# Side-chain swaps in a nanobody against Campylobacter jejuni peptide deformylase

The nanobody covers a surface of peptide deformylase built from short strands, an acidic loop, a loop bearing phenylalanines and parts of nearby helices. It meets this surface with its framework as well as its three complementarity-determining regions (CDRs). All structures and binding outcomes here come from computational prediction, and none has been measured experimentally.

Target sequence: MVRKIITYPNPRLFLNSEIVNKFDTELHTLLDDMYETMIASNGVGLAAIQVDIPLRVLLVNIFDENDEQKKEDLLEIINPEIIPLDEEMITCTEGCLSVPDFFEEVKRYNHILLKYQDRFGEFKELEAKGFLAVAIQHENDHLNGHLFIEKISFAKRQKFDKEFKKKKKNHKKEK

Starting nanobody: EVQLVESGGGLVQAGGSLRLSCVASGITSSKYPRAWYRQPPGNERDWVATIIGDKTYYADSVKGRFTVSRDNAKNTLYLQMNSLEPEDTATYYCWDSRYVIWGQGTLVTVSS

Here is the predicted structure of the unmutated complex.
């Protein structure tokens, strides 16, 4: 079932998400719904808090070397821990389903080790680089109550804040 | 070798139009995000537009004036810039998400 995506400035986006202790049918339904929601929105990642569920659950499904977003490449990531493997940084354009119609460059670690659990609670590890590493870090920030607009330059954040207030004011007038 | 090459920059009067091109080599993907950025003289690089599949997104400052499009047969990303203003003066860069690469840039100068 496609779920509603909550958007900035909804205060629930800033919650610190809770650890998953039960790997049951309710969790599996959430994962399946999140997958449908992510695909319906043309996303490559989604955190559970973005569908208003404050659990440490996220999905990442980037495109492969053949430009295909296959379900068998889906990463279901529960209770993640991210460990940078070196100091190399990479700058990528980021966008977010919870901050619609806005993109900006963000600096992230290029090389990470991800420790996590799958939908059955089994422990997994994954070494990630490049766009995959960026996507995992982006979604993990949601679990800690952070949006990518917190990682753009001060000047760009001020511009975003001004334009956002202007849009909100214009939206009220159009009602 | 994976490469992005921008072209089409130049000097134009305010109110004028330009079309920028970004030719990709070694990249055949049309589904990964591609973007245009610009760097005004003495300032940091700012996002302009993004294309993901058939969906397009624009910075507020260019919305309604700029149009991004893609020609997959030519492996080329375009930026049509209309109603240009002096504030649009910048070096314009193409970016590709799959390989996380930038082009060398093409300079656009809008005179008043």
């Amino acid at each position: 079932m496609v779920r509603k995506i909550i958007t900035y400035p909804n205060p629930r986006l800033f919650l610190n998400s809770e650890i998953v202790n039960k790997f049951d049918t309710e969790l599996h339904t959430l994962l399946d719904d999140m997958y449908e929601t992510m695909i319906a929105s043309n996303g490559v990642g989604l955190a559970a808090i973005q569908v208003d569920i404050p659990l440490r659950v996220l999905l990442v499904n980037i495109f492969d070397e053949n430009d295909e977003q296959k379900k068998e490449d889906l990463l279901e990531i529960i209770n993640p821990e991210i460990i940078p493997l070196d100091e190399e940084m990479i700058t990528c354009t980021e966008g977010c389903l919870s901050v619609p119609d806005f993109f900006e460059e963000v600096k992230r670690y290029n090389h990470i080790l991800l420790k996590y659990q799958d939908r059955f609670g089994e422990f997994k590890e994954l070494e990630a680089k490049g766009f995959l590493a960026v996507a995992i870090q982006h979604e993990n920030d949601h679990l800690n109550g952070h949006l990518f607009i917190e990682k753009i330059s001060f000047a760009k954040r001020q511009k975003f804040d001004k334009e956002f207030k202007k849009k909100k004011k214009n939206h009220k007038k159009e009602k | 070798e994976v490469q992005l090459v921008e072209s089409g920059g130049g000097l134009v009067q305010a109110g004028g139009s330009l079309r920028l091109s970004c030719v990709a080599s070694g990249i055949t993907s049309s589904k990964y995000p591609r973007a245009w950025y610009r760097q005004p003289p003495g300032n940091e690089r700012d996002w302009v537009a993004t294309i993901i599949g058939d969906k397009t997104y624009y910075a507020d400052s260019v919305k309604g004036r700029f149009t991004v499009s893609r020609d997959n047969a030519k492996n080329t990303l375009y930026l049509q810039m209309n109603s240009l203003e002096p504030e649009d003066t910048a070096t314009y860069y193409c970016w590709d998400s799959r390989y996380v690469i930038w082009g060398q840039g093409t300079l656009v100068t809008v005179s008043s």

Residues are numbered sequentially along each chain, without an antibody numbering scheme. Each step makes one swap in the current lead, initially the starting nanobody, and is compared with that lead.

## 1. T50D

All told, the T50D variant is predicted to bind the target far more weakly. Thr50, in CDR2, rests against the target's Phe103, whereas the aspartate variant cannot be placed reliably on the target. A charged carboxylate is probably a poor partner for this aromatic ring and costly to shield from water. Thr50 stays.

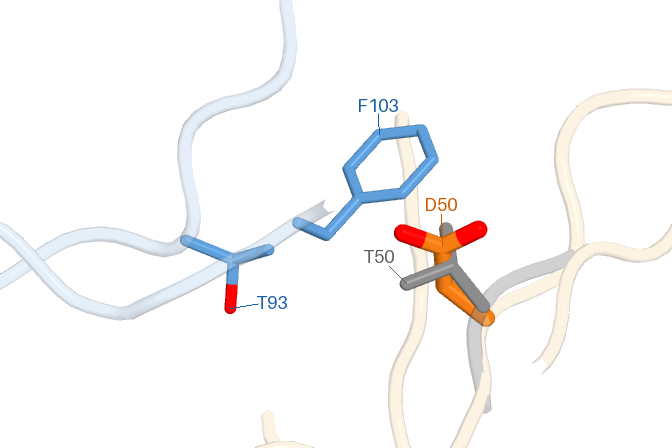
T50D, overlaid on the earlier design's pose, near target Thr93 and Phe103, with the old side chain gray, the new one orange and target residues blue. Here and below, any dashes link polar atoms that lie close in one sampled model; the text counts only contacts that most of the models share.

## 2. S30K

Per the model, S30K probably enhances recognition of the target. In CDR1, serine and lysine both hydrogen-bond to the target's Asp67 through their backbone, so the contacts do not explain the gain. Added positive charge may suit the acidic loop around Asp67, although Lys30 forms no salt bridge. This variant becomes the current lead.

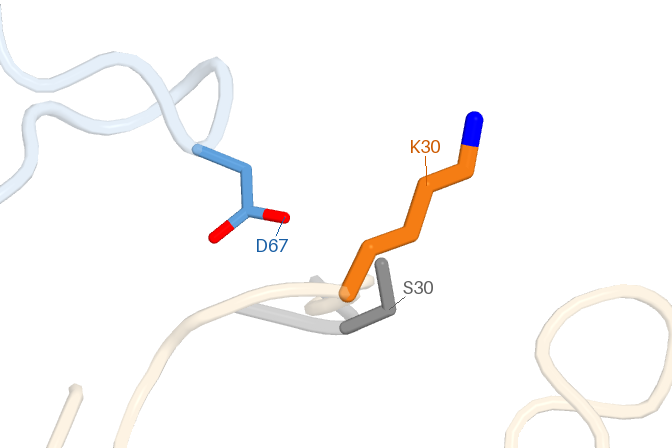
S30K beside target Asp67.

## 3. S97N

The binder bearing S97N is expected to stick to the target about as well as the current lead. Ser97, in CDR3, lies against the target's Phe131, while asparagine instead touches Thr93 and hydrogen-bonds to its backbone. The binder's Trp95 gains a hydrogen bond to Thr93, but the backbone of Lys31 loses its bond to target Asp67. These changes appear to cancel, and Ser97 is retained.

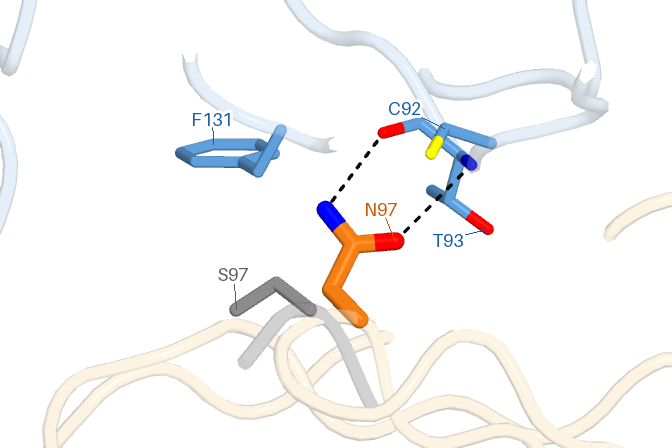
S97N among target Cys92, Thr93 and Phe131.

## 4. T28I

Overall, the T28I variant is predicted to bind more strongly. Neither threonine nor isoleucine at this CDR1 position makes lasting contact with the target, but the binder's Lys31 gains a hydrogen bond to the backbone of target Asp67. The benefit may be indirect, arising from how CDR1 settles. Ile28 joins Lys30 in the current lead.

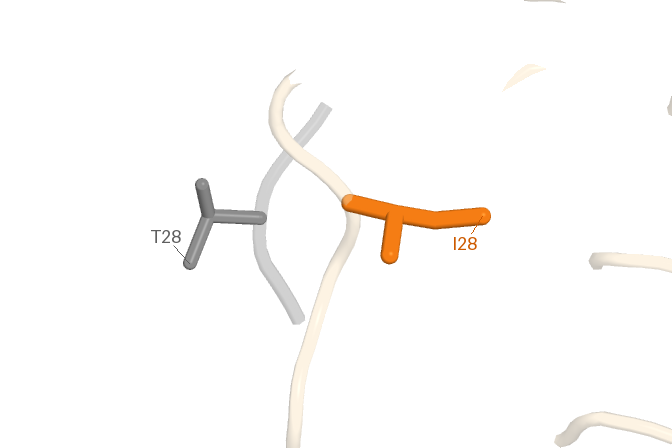
T28I, with no target residue close enough to be drawn.

## 5. A35P

In the model, A35P impairs recognition of the target. Ala35, at the end of CDR1, only grazes the target's Thr93, and proline makes fuller contact. However, the binder's Trp95 shifts from Thr93 to Thr91, Ser97 leaves Phe131, and Lys31 loses its bond to the Asp67 backbone. Proline's ring and missing amide hydrogen may disturb the surrounding structure. The swap is dropped.

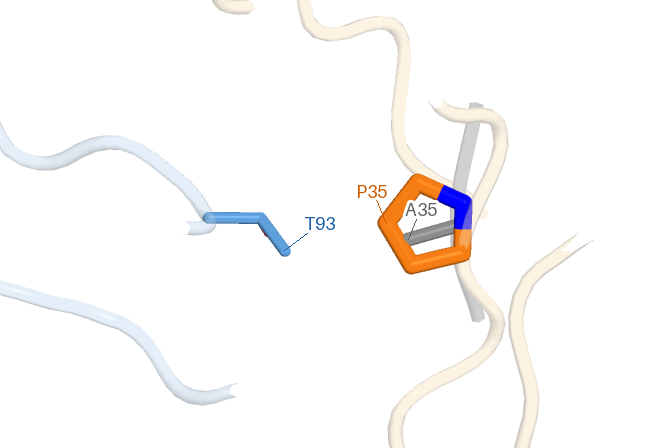
A35P next to target Thr93.

## 6. S97E

The binder bearing S97E is expected to stick far less well than the current lead. Glutamate touches the target's Phe131, as serine does, while the binder's Lys31 loses its hydrogen bond to the backbone of target Asp67. Since neutral asparagine is tolerated here, the likely problem is a longer, negatively charged side chain against a nonpolar ring. Ser97 remains.

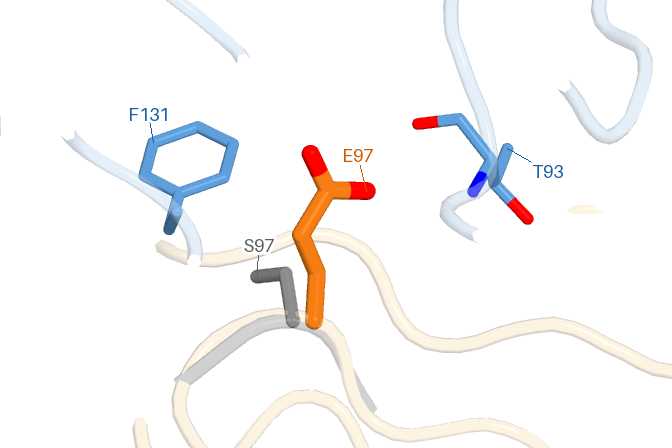
S97E near target Thr93 and Phe131.

## 7. R98K

On balance, the R98K variant is predicted to bind more weakly. Arg98, in CDR3, lies against the target's Glu65 and hydrogen-bonds to its backbone, whereas lysine only brushes Glu65 and Asp67. The framework salt bridge from Asp46 to target Lys159 also disappears. The charge is unchanged, which suggests that arginine's reach and broad guanidinium group matter. The lead keeps Arg98.

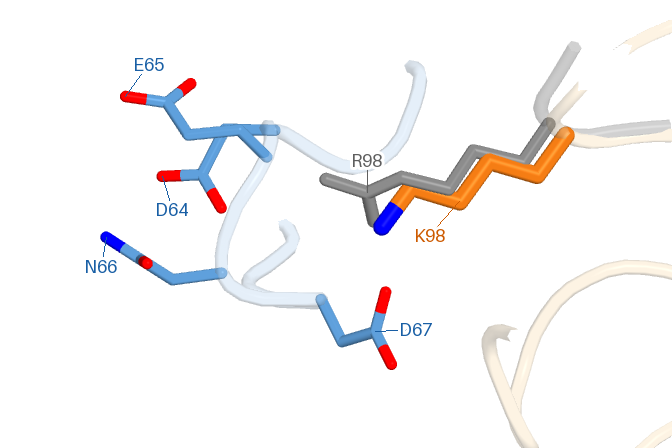
R98K alongside target Asp64, Glu65, Asn66 and Asp67.

## 8. Y32K

Per the model, Y32K probably impairs recognition severely. Tyr32, in CDR1, sits against the target's Phe63 and hydrogen-bonds to its backbone. With lysine, no dependable bound arrangement emerges. A flexible, charged side chain presumably cannot replace the ring on this hydrophobic patch, despite the acidic residues nearby. Tyr32 is kept.

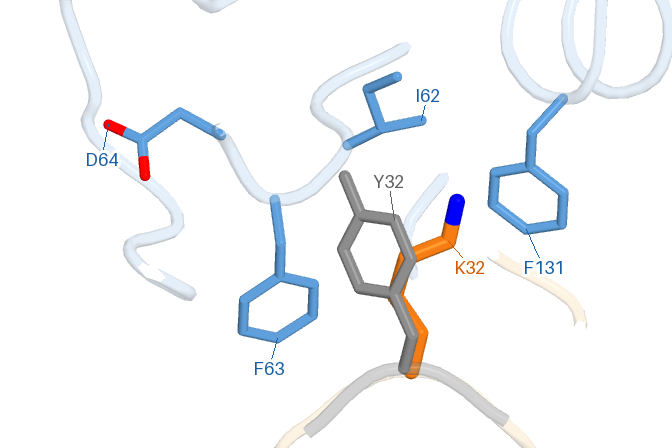
Y32K, overlaid on the earlier design's pose, near target Ile62, Phe63, Asp64 and Phe131.

## 9. P33L

The binder bearing P33L is expected to stick better than the current lead. Pro33, in CDR1, has no stable target contact, but leucine reaches both Thr93 and Phe103. The binder's Lys31 gains a salt bridge to target Glu68, and Tyr32 gains contact with Val44 while giving up its bond to the Phe63 backbone. Leucine probably fills unused nonpolar space, and removing proline may also let the loop adjust. The current lead now carries T28I, S30K and P33L.

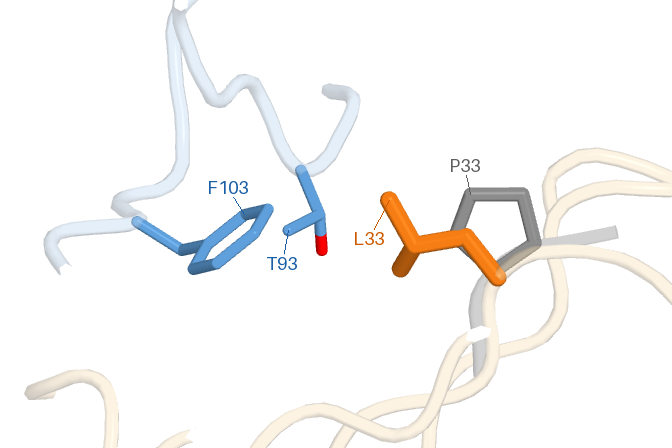
P33L with target Thr93 and Phe103.

## 10. R98K

Made in the Leu33 background, the R98K variant is predicted to bind more weakly. Lysine keeps arginine's hydrogen bond to the backbone of target Glu65 and adds a salt bridge to Asp67. In CDR1, Ser29 gains contact with Asp67, and Tyr32 bonds to the backbones of target Phe63 and Asp64. However, Lys30 and Lys31 lose their backbone bonds to Asp67, and the Lys31 salt bridge to Glu68 breaks. As in step 7, lysine seems to fit this loop less well than arginine, and the swap is discarded.

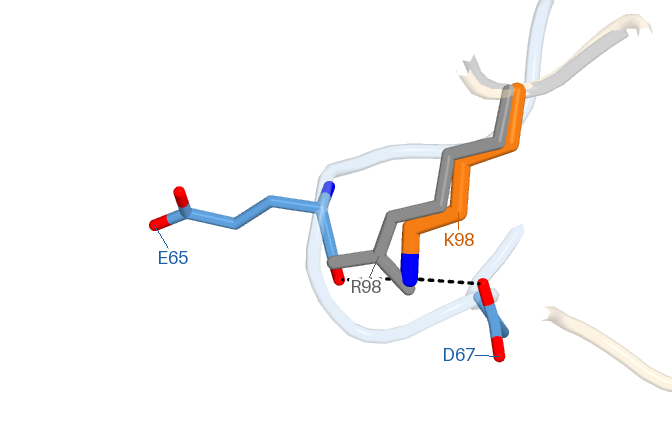
R98K beside target Glu65 and Asp67.

## 11. A35Y

According to the model, A35Y greatly impairs recognition. Tyrosine presses against the target's Thr93, which alanine scarcely reaches. Meanwhile the binder's Lys31 loses its backbone bond to Asp67 and its salt bridge to Glu68, and Tyr32 parts from Val44. The bulky ring probably crowds the site and displaces CDR1. Ala35 stays.

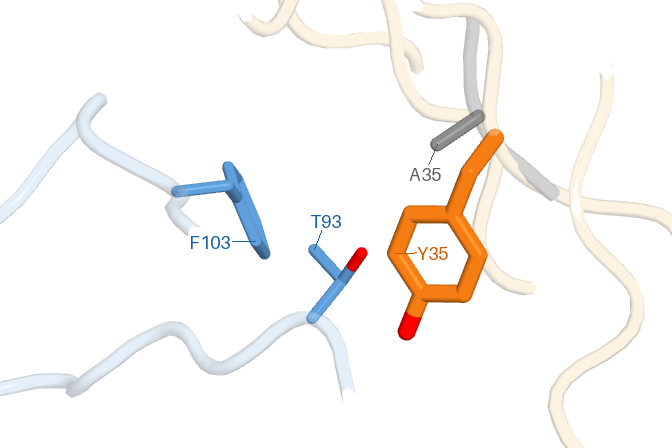
A35Y near target Thr93 and Phe103.

## 12. W95L

The binder bearing W95L is expected to hold the target far less well than the current lead. Trp95, in CDR3, covers the target's Cys92 and Thr93, while leucine only skims the strand from Thr91 to Thr93. The binder's Tyr32 regains its bond to the Phe63 backbone but leaves Val44, and Lys31 loses its backbone bond to Asp67 and its bridge to Glu68. Leucine is hydrophobic but apparently too small to replace the broad indole ring. Trp95 is retained.

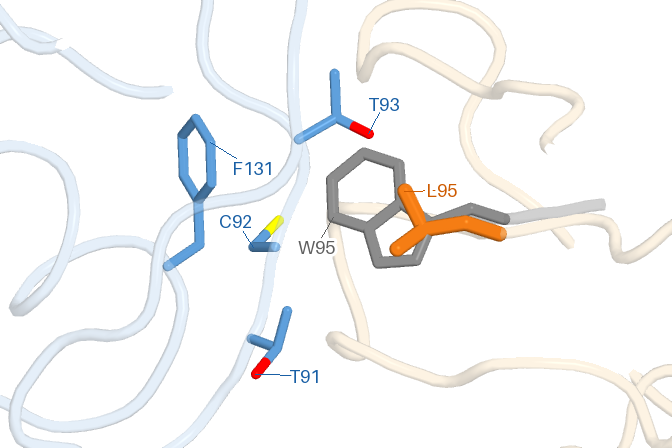
W95L facing target Thr91, Cys92, Thr93 and Phe131.

## 13. A35P

With Leu33 now present, the A35P variant is predicted to bind far more weakly. Proline again makes more contact than alanine with the target's Thr93, and the binder's Val100 loses touch with Phe131. This modest change hardly explains so large a drop, so backbone strain may contribute. The lead is unchanged.

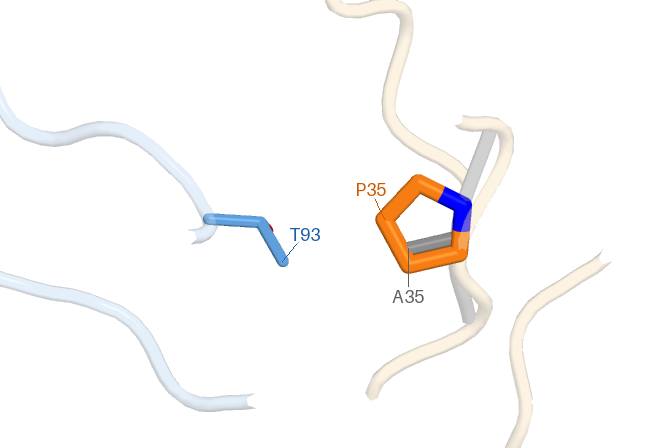
A35P beside target Thr93.

## 14. Y57M

Per the model, Y57M probably causes a large loss of recognition. Tyrosine and methionine at this CDR2 position both contact the target's Phe103. CDR1 nevertheless rearranges: Ser29, Lys30 and Lys31 lose hydrogen bonds to target Asp67, while Ser29 and Tyr32 settle against it and Tyr32 bonds to the Asp64 backbone. A rigid ring against Phe103 may steady the whole binder better than a flexible thioether does. Tyr57 remains.

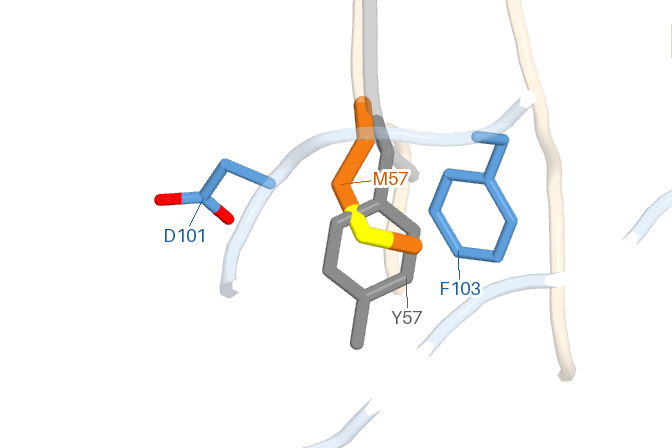
Y57M near target Asp101 and Phe103.

## 15. A35S

The binder bearing A35S is expected to stick less well than the current lead. Serine, like alanine, makes only glancing contact with the target's Thr93, so the contacts offer no explanation. Taken with proline and tyrosine, the result suggests a snug site that tolerates neither added bulk nor added polarity. Ala35 is kept.

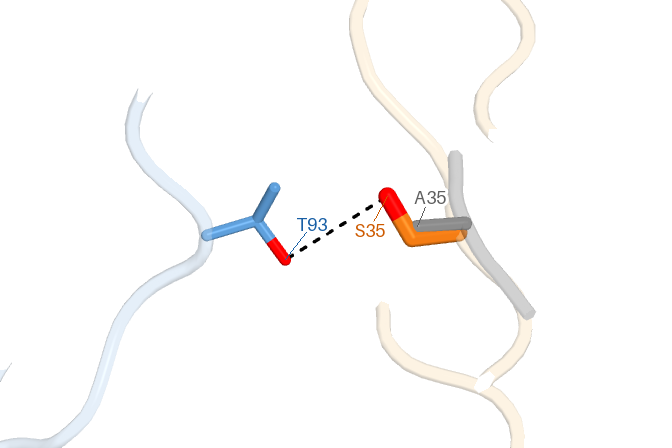
A35S next to target Thr93.

## The final design

The best design is the lead from step 9, carrying T28I, S30K and P33L. It is predicted to bind far better than the starting nanobody, and its interface is modelled with confidence.

Final nanobody: EVQLVESGGGLVQAGGSLRLSCVASGIISKKYLRAWYRQPPGNERDWVATIIGDKTYYADSVKGRFTVSRDNAKNTLYLQMNSLEPEDTATYYCWDSRYVIWGQGTLVTVSS

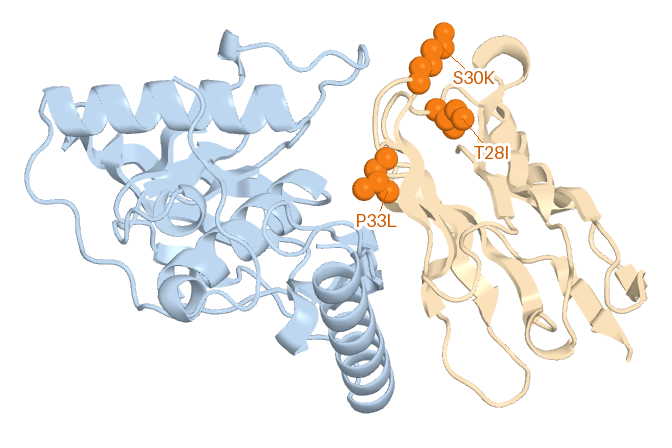
The final complex, with the target pale blue, the binder pale orange and side chains that differ from the start shown as orange spheres.

## What this target wants from a binder

The predictions favor uncharged, well-fitted side chains on the target's nonpolar surfaces. Target Phe103 is met by the binder's Leu33, Thr50 and aromatic Tyr57, along with the untested Trp47 and Ile52. The patch formed by Val44, Phe63 and Phe131 suits the ring of Tyr32, while Cys92 and Thr93 suit the large face of Trp95. Binder position 35 does best as alanine, and position 97 accepts neutral serine or asparagine.

At the target's acidic loop, from Glu65 to Glu68, the predictions favor hydrogen bonds and positive charge, supplied by Ser29, Lys30, Lys31 and Arg98. Isoleucine at binder position 28 appears to help indirectly. The framework adds hydrogen bonds from Tyr37 and salt bridges from Arg45, Asp46 and Asp60 to target Glu105, Lys159 and Lys167, respectively, though no swap tests them.

The predictions disfavor charges against the target's phenylalanines, aliphatic replacements for Tyr57 or Trp95, lysine in place of Arg98, and proline, tyrosine or serine at position 35. They also caution against judging a swap by its own new contacts, since a closer touch or an extra salt bridge can come with losses elsewhere, often where CDR1 meets the acidic loop.